Client: The target is a bacterial DUF493 domain-containing protein, and the binder is a nanobody.

Target sequence: MSPSGKEETPLEFPLECHFRIIAEDLQNMHFVIETVLMELGVHDPLEQSNTSAKGKYISFSVSTSVESLDKLNKIDKELRLIQGVKMVL

Starting nanobody: QVQLVESGGGVVQTGDSLMLSCTVSGHSLSRYSAGWFRQTPRKQREFVAAIKSNGLLEIYGNSVKGRFTVSRDNAKNMVYLRMNSLKPEDTAVYFCAVGYDTDGVPLYPSDFDYWGQGTQVTVSS

In silico complex, binder last:
Amino acid sequence: MSPSGKEETPLEFPLECHFRIIAEDLQNMHFVIETVLMELGVHDPLEQSNTSAKGKYISFSVSTSVESLDKLNKIDKELRLIQGVKMVL
Amino acid sequence: QVQLVESGGGVVQTGDSLMLSCTVSGHSLSRYSAGWFRQTPRKQREFVAAIKSNGLLEIYGNSVKGRFTVSRDNAKNMVYLRMNSLKPEDTAVYFCAVGYDTDGVPLYPSDFDYWGQGTQVTVSS
Repeated sequence: MSPSGKEETPLEFPLECHFRIIAEDLQNMHFVIETVLMELGVHDPLEQSNTSAKGKYISFSVSTSVESLDKLNKIDKELRLIQGVKMVL
Repeated sequence: QVQLVESGGGVVQTGDSLMLSCTVSGHSLSRYSAGWFRQTPRKQREFVAAIKSNGLLEIYGNSVKGRFTVSRDNAKNMVYLRMNSLKPEDTAVYFCAVGYDTDGVPLYPSDFDYWGQGTQVTVSS
């Protein structure tokens, strides 16, 4: 059941986005991901965390404020395109 | 056929925490993004938070960032909203919604296909 009969409030930017990036344990993955983020204008710190229980993947995270839906979608798309990144469902 | 039921609402004091749950039945949650919206009688529906189907992207409205956390458990077909540091301004009916996502990030109400009936959260001064 959808909420009905209400005008929608425009989506107000900025939005706070928390990205978790799951990548294969390839050499220099931190540097590669960080470089892509910097090219996208994301200067927030890229944190590395523990891998999955199997140790096969590395998890990275970054939180950033985005000013538009286009920017959000571009960041999401570009991260997915990095060789070794497994963000696909 | 898909049904969403929110629970966990209630009356709390300023500064309290509360966790809302959303139970999804009729379909597996694993291919859906989920979102939380809230509505007061005098204001339009407000985006609160969203989480992509794989759980790897969380998005928050500016008014709740740093205080609210959205999460999901696909095995249990559940979506959650943990609300910390509640303020009287957070008083609203909270709605859970899900929408199938393929490429874009669903953020607008029109991006979500199924909605719950809502649960009331009231924060007293």

How does it sit?

Consultant: All structures here are computed, and every change in binding is a prediction rather than a measurement. Numbering is sequential along each chain, not by an antibody scheme.

The nanobody lies along a target strand, with Leu56, Glu58 and Tyr60 hydrogen bonding backbone to backbone with target Arg20, His18 and Glu16. In CDR2, Leu57 rests on target Phe19, and Ile59 on Leu15, Cys17 and Leu72. CDR3 reaches the target's helical Leu69, Leu72 and Asn73, plus Leu11 in a loop.

Client: The first round makes two replacements in the nanobody, Asp101Glu and Gly104Leu. Should we expect a downgrade?

Consultant: No, a predicted upgrade, which becomes the running best. Position 101 has no steady target contact either way, and Leu104, like the glycine, only grazes target Asn73. Elsewhere, binder Lys52 gains a salt bridge to target Asp76, while contacts with target Pro3 and Leu89 disappear. The benefit may be indirect, through the shape of CDR3, and neither replacement can be credited alone.

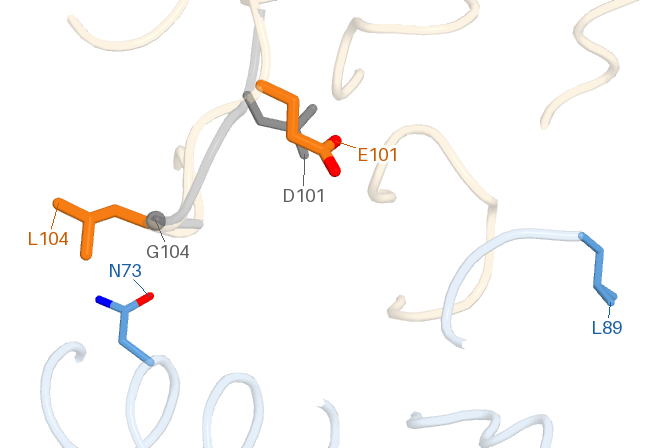
Gly104Leu and Asp101Glu with target Asn73 and Leu89; old side chains are gray, new ones orange and target residues blue. In every panel, a dashed line is a polar contact in that particular model; only those that persist from model to model count as bonds in the text.

Client: Is the Ile59His variant a poorer binder than the running best?

Consultant: Yes, it is predicted to be far poorer, with no reliable bound arrangement. Ile59 fits against target Leu15, Cys17 and Leu72, a nonpolar patch that probably suits a flat, polar ring badly.

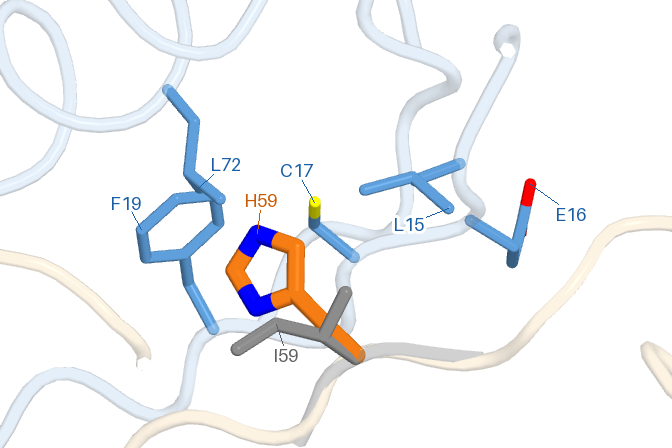
Ile59His overlaid on the earlier pose, with target Leu15, Cys17 and Leu72.

Client: Is binding impaired by Leu56Trp, Leu107Ser and Tyr108Val?

Consultant: Yes, severely in the prediction, and the nanobody's placement becomes uncertain. Leu56 normally lies against target Arg20, Ile22 and Met87, where tryptophan may be too bulky. Leu107 covers target Leu11, Leu15 and Leu69, and Tyr108 also touches Leu11, so shrinking both could leave those leucines exposed.

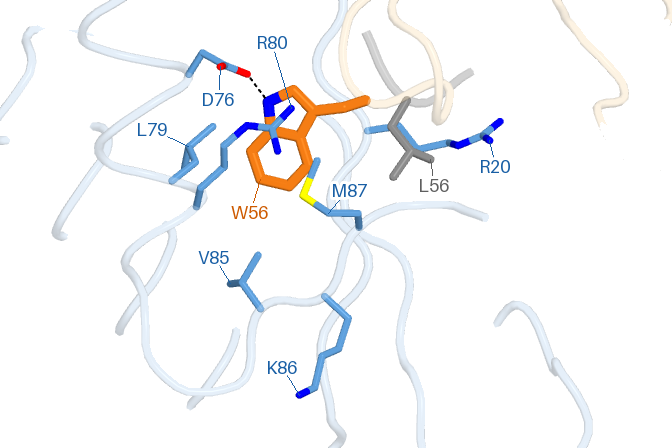
Leu56Trp with target Arg20, Arg80 and Met87.

Client: Do Leu56Tyr, Leu57Asn and Ile59Tyr weaken the interaction?

Consultant: Yes, the modelled interaction weakens greatly, and no trustworthy complex emerges. Three aliphatic side chains along the paired strand become larger or more polar at once. Asparagine seems a poor partner for target Phe19, but the blame cannot be divided.

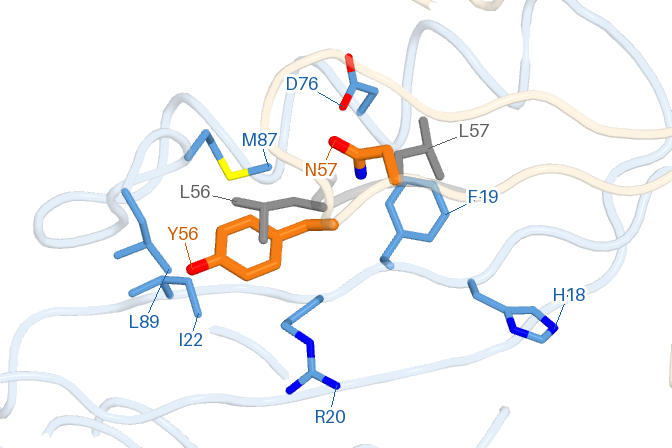
Leu56Tyr and Leu57Asn overlaid on the earlier pose, with target Phe19, Arg20 and Ile22.

Client: In which direction do Asn54Asp and Leu56Lys push binding?

Consultant: Steeply downward, as computed. Asp54, like the asparagine, only brushes the target around Met87 and Val88. Lys56 keeps the backbone bond to target Arg20 but trades leucine's packing on Arg20, Ile22 and Met87 for Val88. Binder Phe47 also leaves target Leu15. The lost packing may matter, as may a positive charge near Arg20.

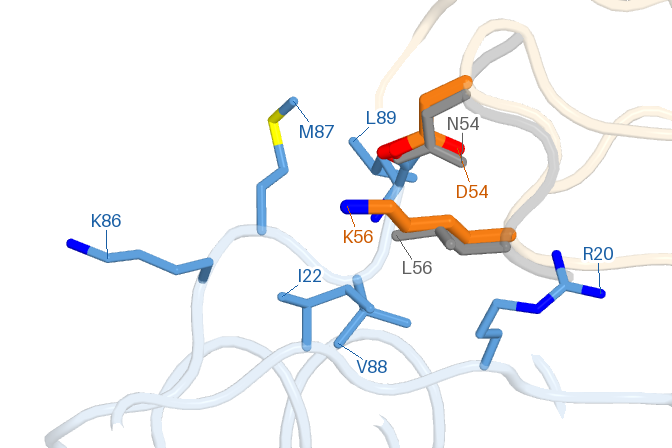
Leu56Lys and Asn54Asp with target Arg20, Ile22, Met87 and Val88.

Client: Is the Leu57Ile variant going to bind worse?

Consultant: Yes, much worse by prediction. Isoleucine still touches target Phe19 and adds Asp76, so the local contacts don't explain the drop. Farther away, binder Phe47 loses target Leu15. Branching closer to the backbone may shift how the nanobody sits.

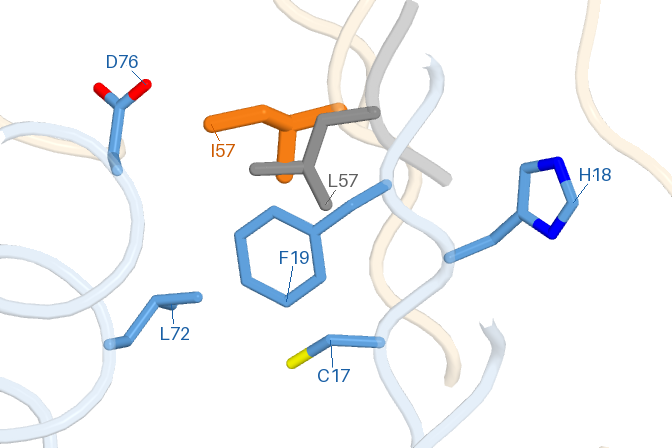
Leu57Ile with target Phe19 and Asp76.

Client: Would Leu57Tyr count as a downgrade from the running best?

Consultant: Yes, a large predicted downgrade, with no dependable binding position. An aromatic ring might seem a natural partner for target Phe19, but this site appears to need leucine's particular shape.

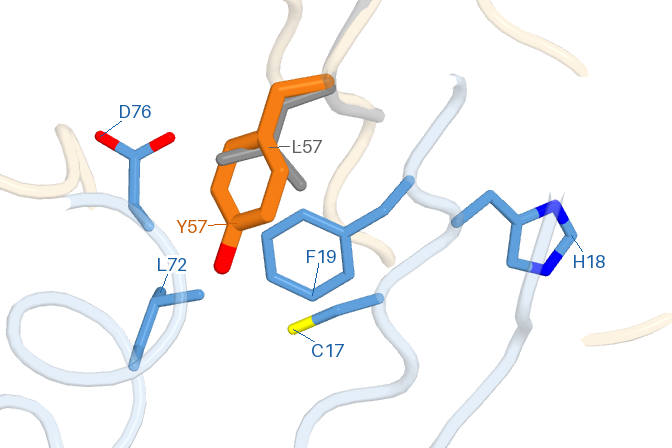
Leu57Tyr overlaid on the earlier pose, with target Phe19, Leu72 and Asp76.

Client: Do Leu56Glu, Glu58Phe and Tyr108Trp make a poorer binder?

Consultant: Yes, a far poorer one is expected, and its docking is unresolved. Glutamate puts charge where Leu56 meets target Ile22 and Met87, while tryptophan adds bulk beside target Leu11. Glu58 bonds to target His18 through its backbone, so the effect of phenylalanine there is harder to judge.

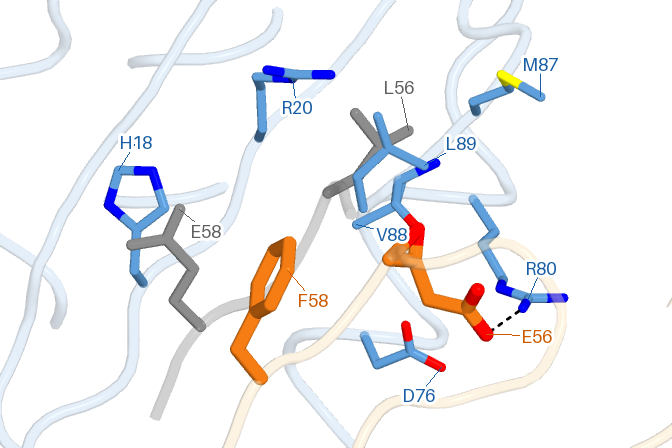
Leu56Glu and Glu58Phe with target His18, Arg20 and Met87.

Client: Is binding impaired by Glu58Asn with Tyr108Gln?

Consultant: Yes, predicted binding is badly impaired, leaving no credible pose. Glutamine removes the ring that rests on target Leu11. Asparagine generally favors strands less than glutamate does, which could disturb the pairing with target His18. Either might be responsible.

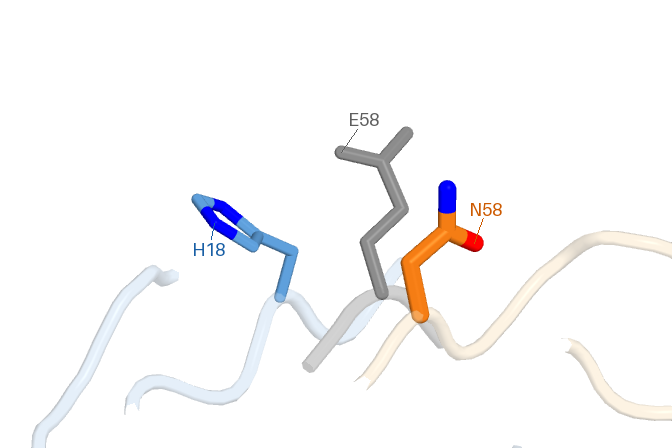
Glu58Asn with target His18.

Client: Do Leu57Ile, Leu107Ile and Tyr108Leu weaken the interaction?

Consultant: Yes, sharply in the model, which cannot place the nanobody with confidence. All three new side chains are hydrophobic, but that evidently isn't enough against target Phe19 and the Leu11 patch. Leu57Ile is costly alone, so this says little about the other two.

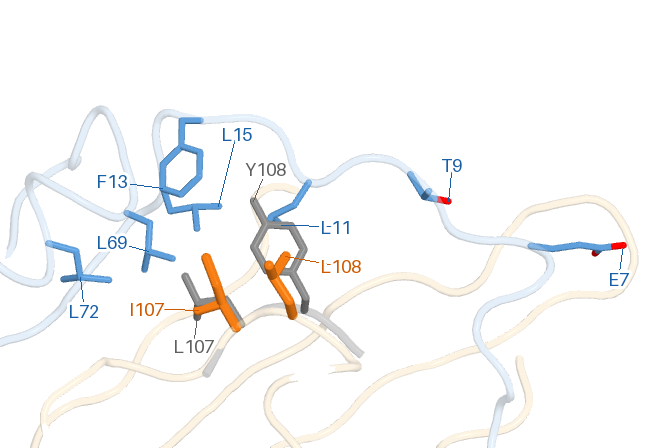
Leu107Ile and Tyr108Leu with target Leu11, Leu15 and Leu69.

Client: Which way do Leu56Phe, Leu57Tyr and Leu107Val push binding?

Consultant: Far downward in the prediction, with no settled complex. Two rings replace the leucines facing target Arg20 and Phe19, and valine has less reach toward target Leu11 and Leu69. Judging by its effect alone, Leu57Tyr could account for the loss.

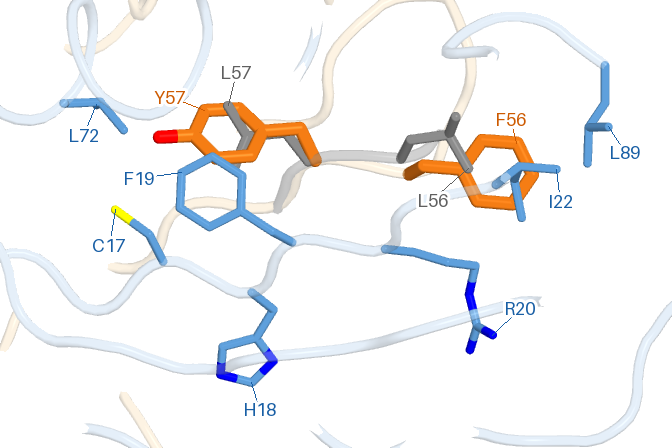
Leu56Phe and Leu57Tyr overlaid on the earlier pose, with target Phe19, Arg20 and Ile22.

Client: Will the variant with Asn54Tyr and Leu56Val bind worse?

Consultant: Yes, it is expected to bind worse. Tyr54 packs on target Val88, which asparagine only skims. Val56 keeps the backbone bond to target Arg20 and the contact with Met87, but stops packing on Arg20 and Ile22. Binder Phe47 again loses target Leu15. Valine may simply be too short.

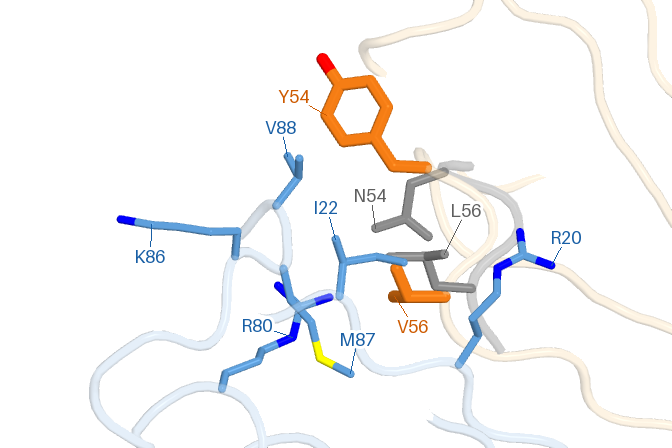
Leu56Val and Asn54Tyr with target Arg20, Ile22, Met87 and Val88.

Client: Should Asn54Asp, Ile59Tyr and Tyr108Phe be considered a downgrade?

Consultant: Yes, a major computed downgrade, without a reliable fit to the target. As with histidine, a ring at 59 may not fit against target Leu15, Cys17 and Leu72, though this round cannot separate it from the other replacements.

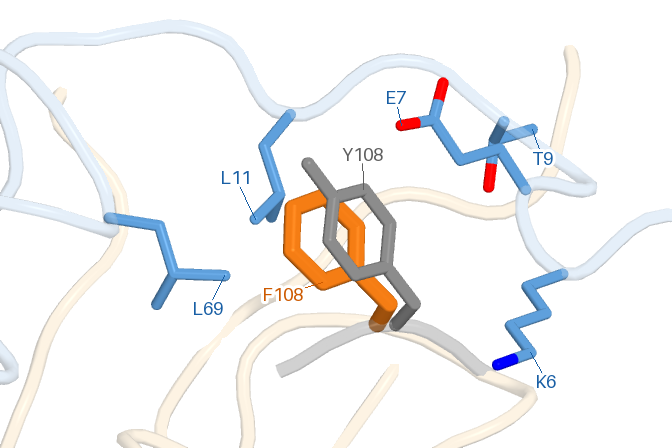
Tyr108Phe overlaid on the earlier pose, with target Thr9, Leu11 and Leu69.

Client: Is Tyr108Phe on its own a poorer binder?

Consultant: Yes, far poorer according to the prediction. The ring still rests on target Leu11, but binder Phe47 loses target Leu15 and binder Tyr60 stops packing on target His18. The missing hydroxyl may help position the nanobody, although no specific bond shows how.

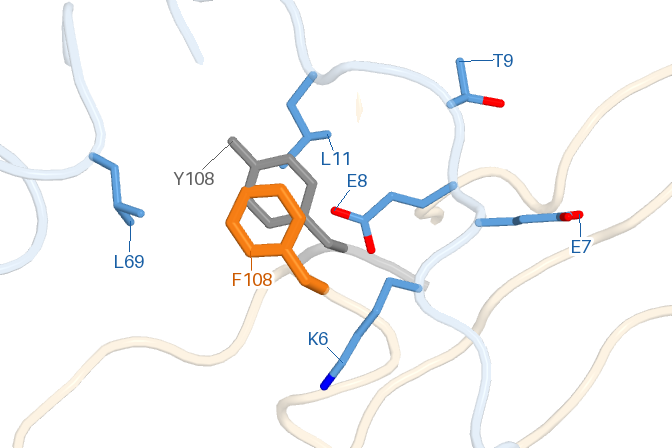
Tyr108Phe with target Glu7, Thr9 and Leu11.

Client: Is binding impaired by Pro106Lys?

Consultant: Not at all; predicted binding is enhanced, and this becomes the running best. Neither residue touches the target steadily, so contacts offer no explanation. Removing proline's backbone constraint might let the neighboring Val105 and Leu107 settle better.

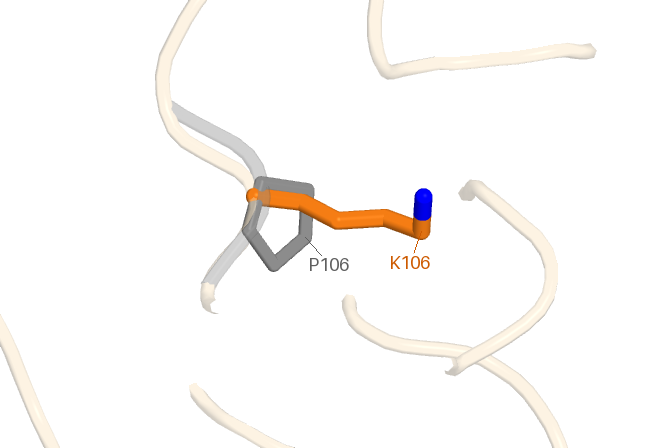
Pro106Lys, with no target residue close enough to be drawn.

Client: Does Leu57Asp weaken the interaction?

Consultant: Yes, the computed interaction is much weaker, and the bound geometry is in doubt. A short, charged side chain replaces leucine against target Phe19. It probably packs poorly and may be repelled by target Asp76.

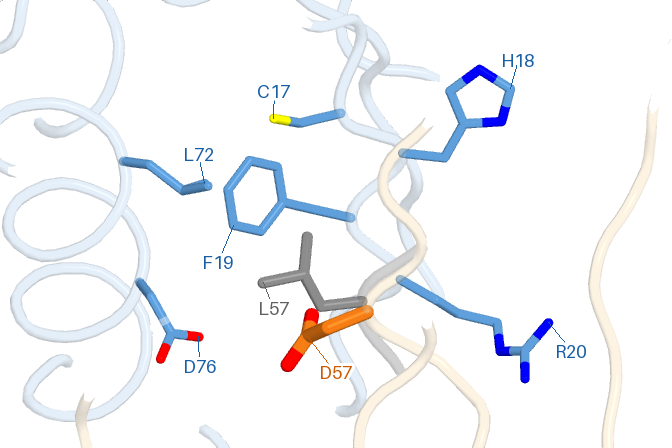
Leu57Asp overlaid on the earlier pose, with target Phe19 and Asp76.

Client: In which direction do Ser53Ala, Asn54Asp and Asp103Pro push binding?

Consultant: Upward in the prediction, so all three join the running best. Position 54 exchanges a hydrogen bond to target Met87's backbone, and packing on Val88, for a salt bridge with target Arg80. Position 53 has no steady contact before or after. Asp103 grazes target Asn73 and Arg80, while Pro103 grazes Asn73 and Asp76.

The salt bridge is a plausible contributor, but nothing isolates it. Asn54Asp also appears in two losing rounds, where changes to Leu56, Ile59 or Tyr108 may mask any benefit.

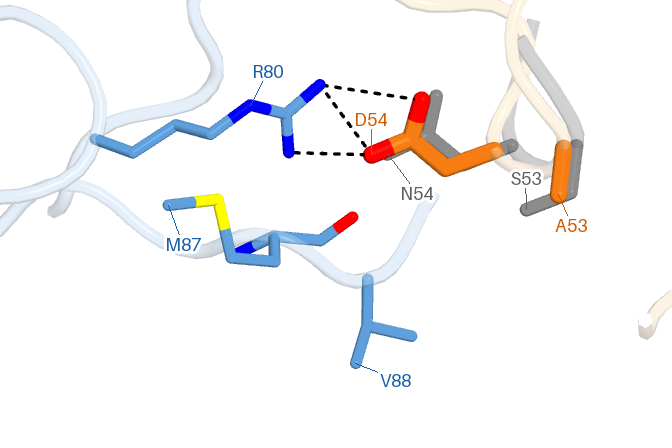
Asn54Asp and Ser53Ala with target Arg80, Met87 and Val88.

Client: Will the variant with Leu104Arg and Leu107Phe bind worse?

Consultant: Yes, far worse as modelled, with no convincing pose. In the running best, Leu104 packs on target Asn73, and Leu107 on target Leu11 and Leu69. Arginine adds length and charge, and phenylalanine may crowd those leucines; either could be at fault.

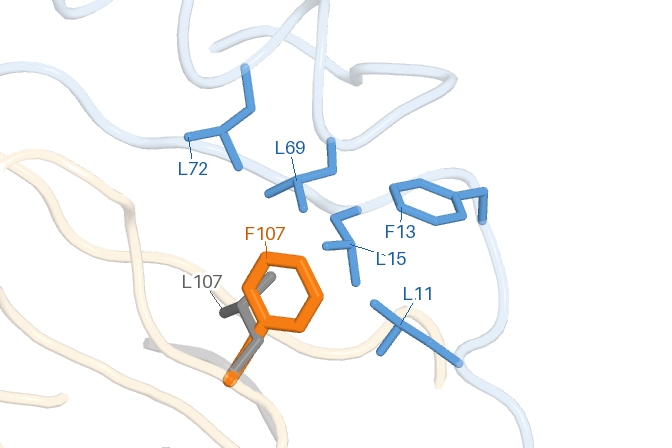
Leu107Phe with target Leu11, Leu15 and Leu69.

Client: Which design is best overall?

Consultant: The one carrying Ser53Ala, Asn54Asp, Asp101Glu, Asp103Pro, Gly104Leu and Pro106Lys. It is predicted to bind far better than the starting design, with a confidently modelled interface.

Final nanobody: QVQLVESGGGVVQTGDSLMLSCTVSGHSLSRYSAGWFRQTPRKQREFVAAIKADGLLEIYGNSVKGRFTVSRDNAKNMVYLRMNSLKPEDTAVYFCAVGYETPLVKLYPSDFDYWGQGTQVTVSS

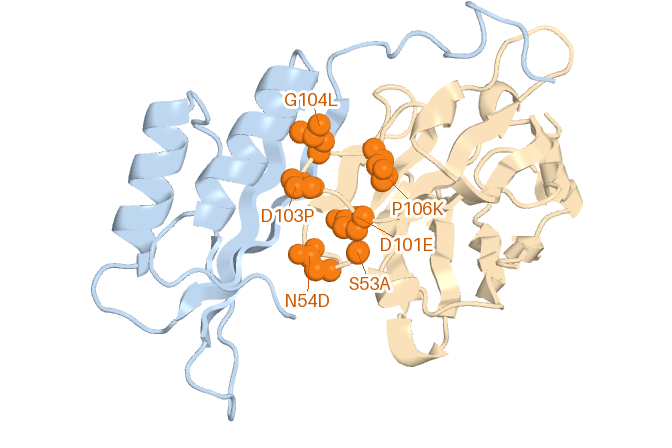
The whole final complex, with the target pale blue, the binder pale orange and side chains that differ from the start as orange spheres.

Client: What does this target want from a binder?

Consultant: The predictions favor backbone pairing with target Glu16, His18 and Arg20, supported by closely fitted aliphatic side chains. That means binder Leu57 on target Phe19, Ile59 on target Leu15, Cys17 and Leu72, and Leu56 on target Arg20 and Ile22. They also favor covering target Leu11 with binder Phe47, Leu107 and Tyr108, hydroxyl included, while Val105 holds against the target helix. The evidence is firmest at 57, 59 and 108, where single replacements are tested.

Avoid new rings, charges or altered branching in that core, since even Leu57Ile and Tyr108Phe carry large predicted costs. The modelled gains come at the margins, in loop positions with little direct contact. Two of them coincide with complementary charge pairs: binder Lys52 with target Asp76, and binder Asp54 with target Arg80.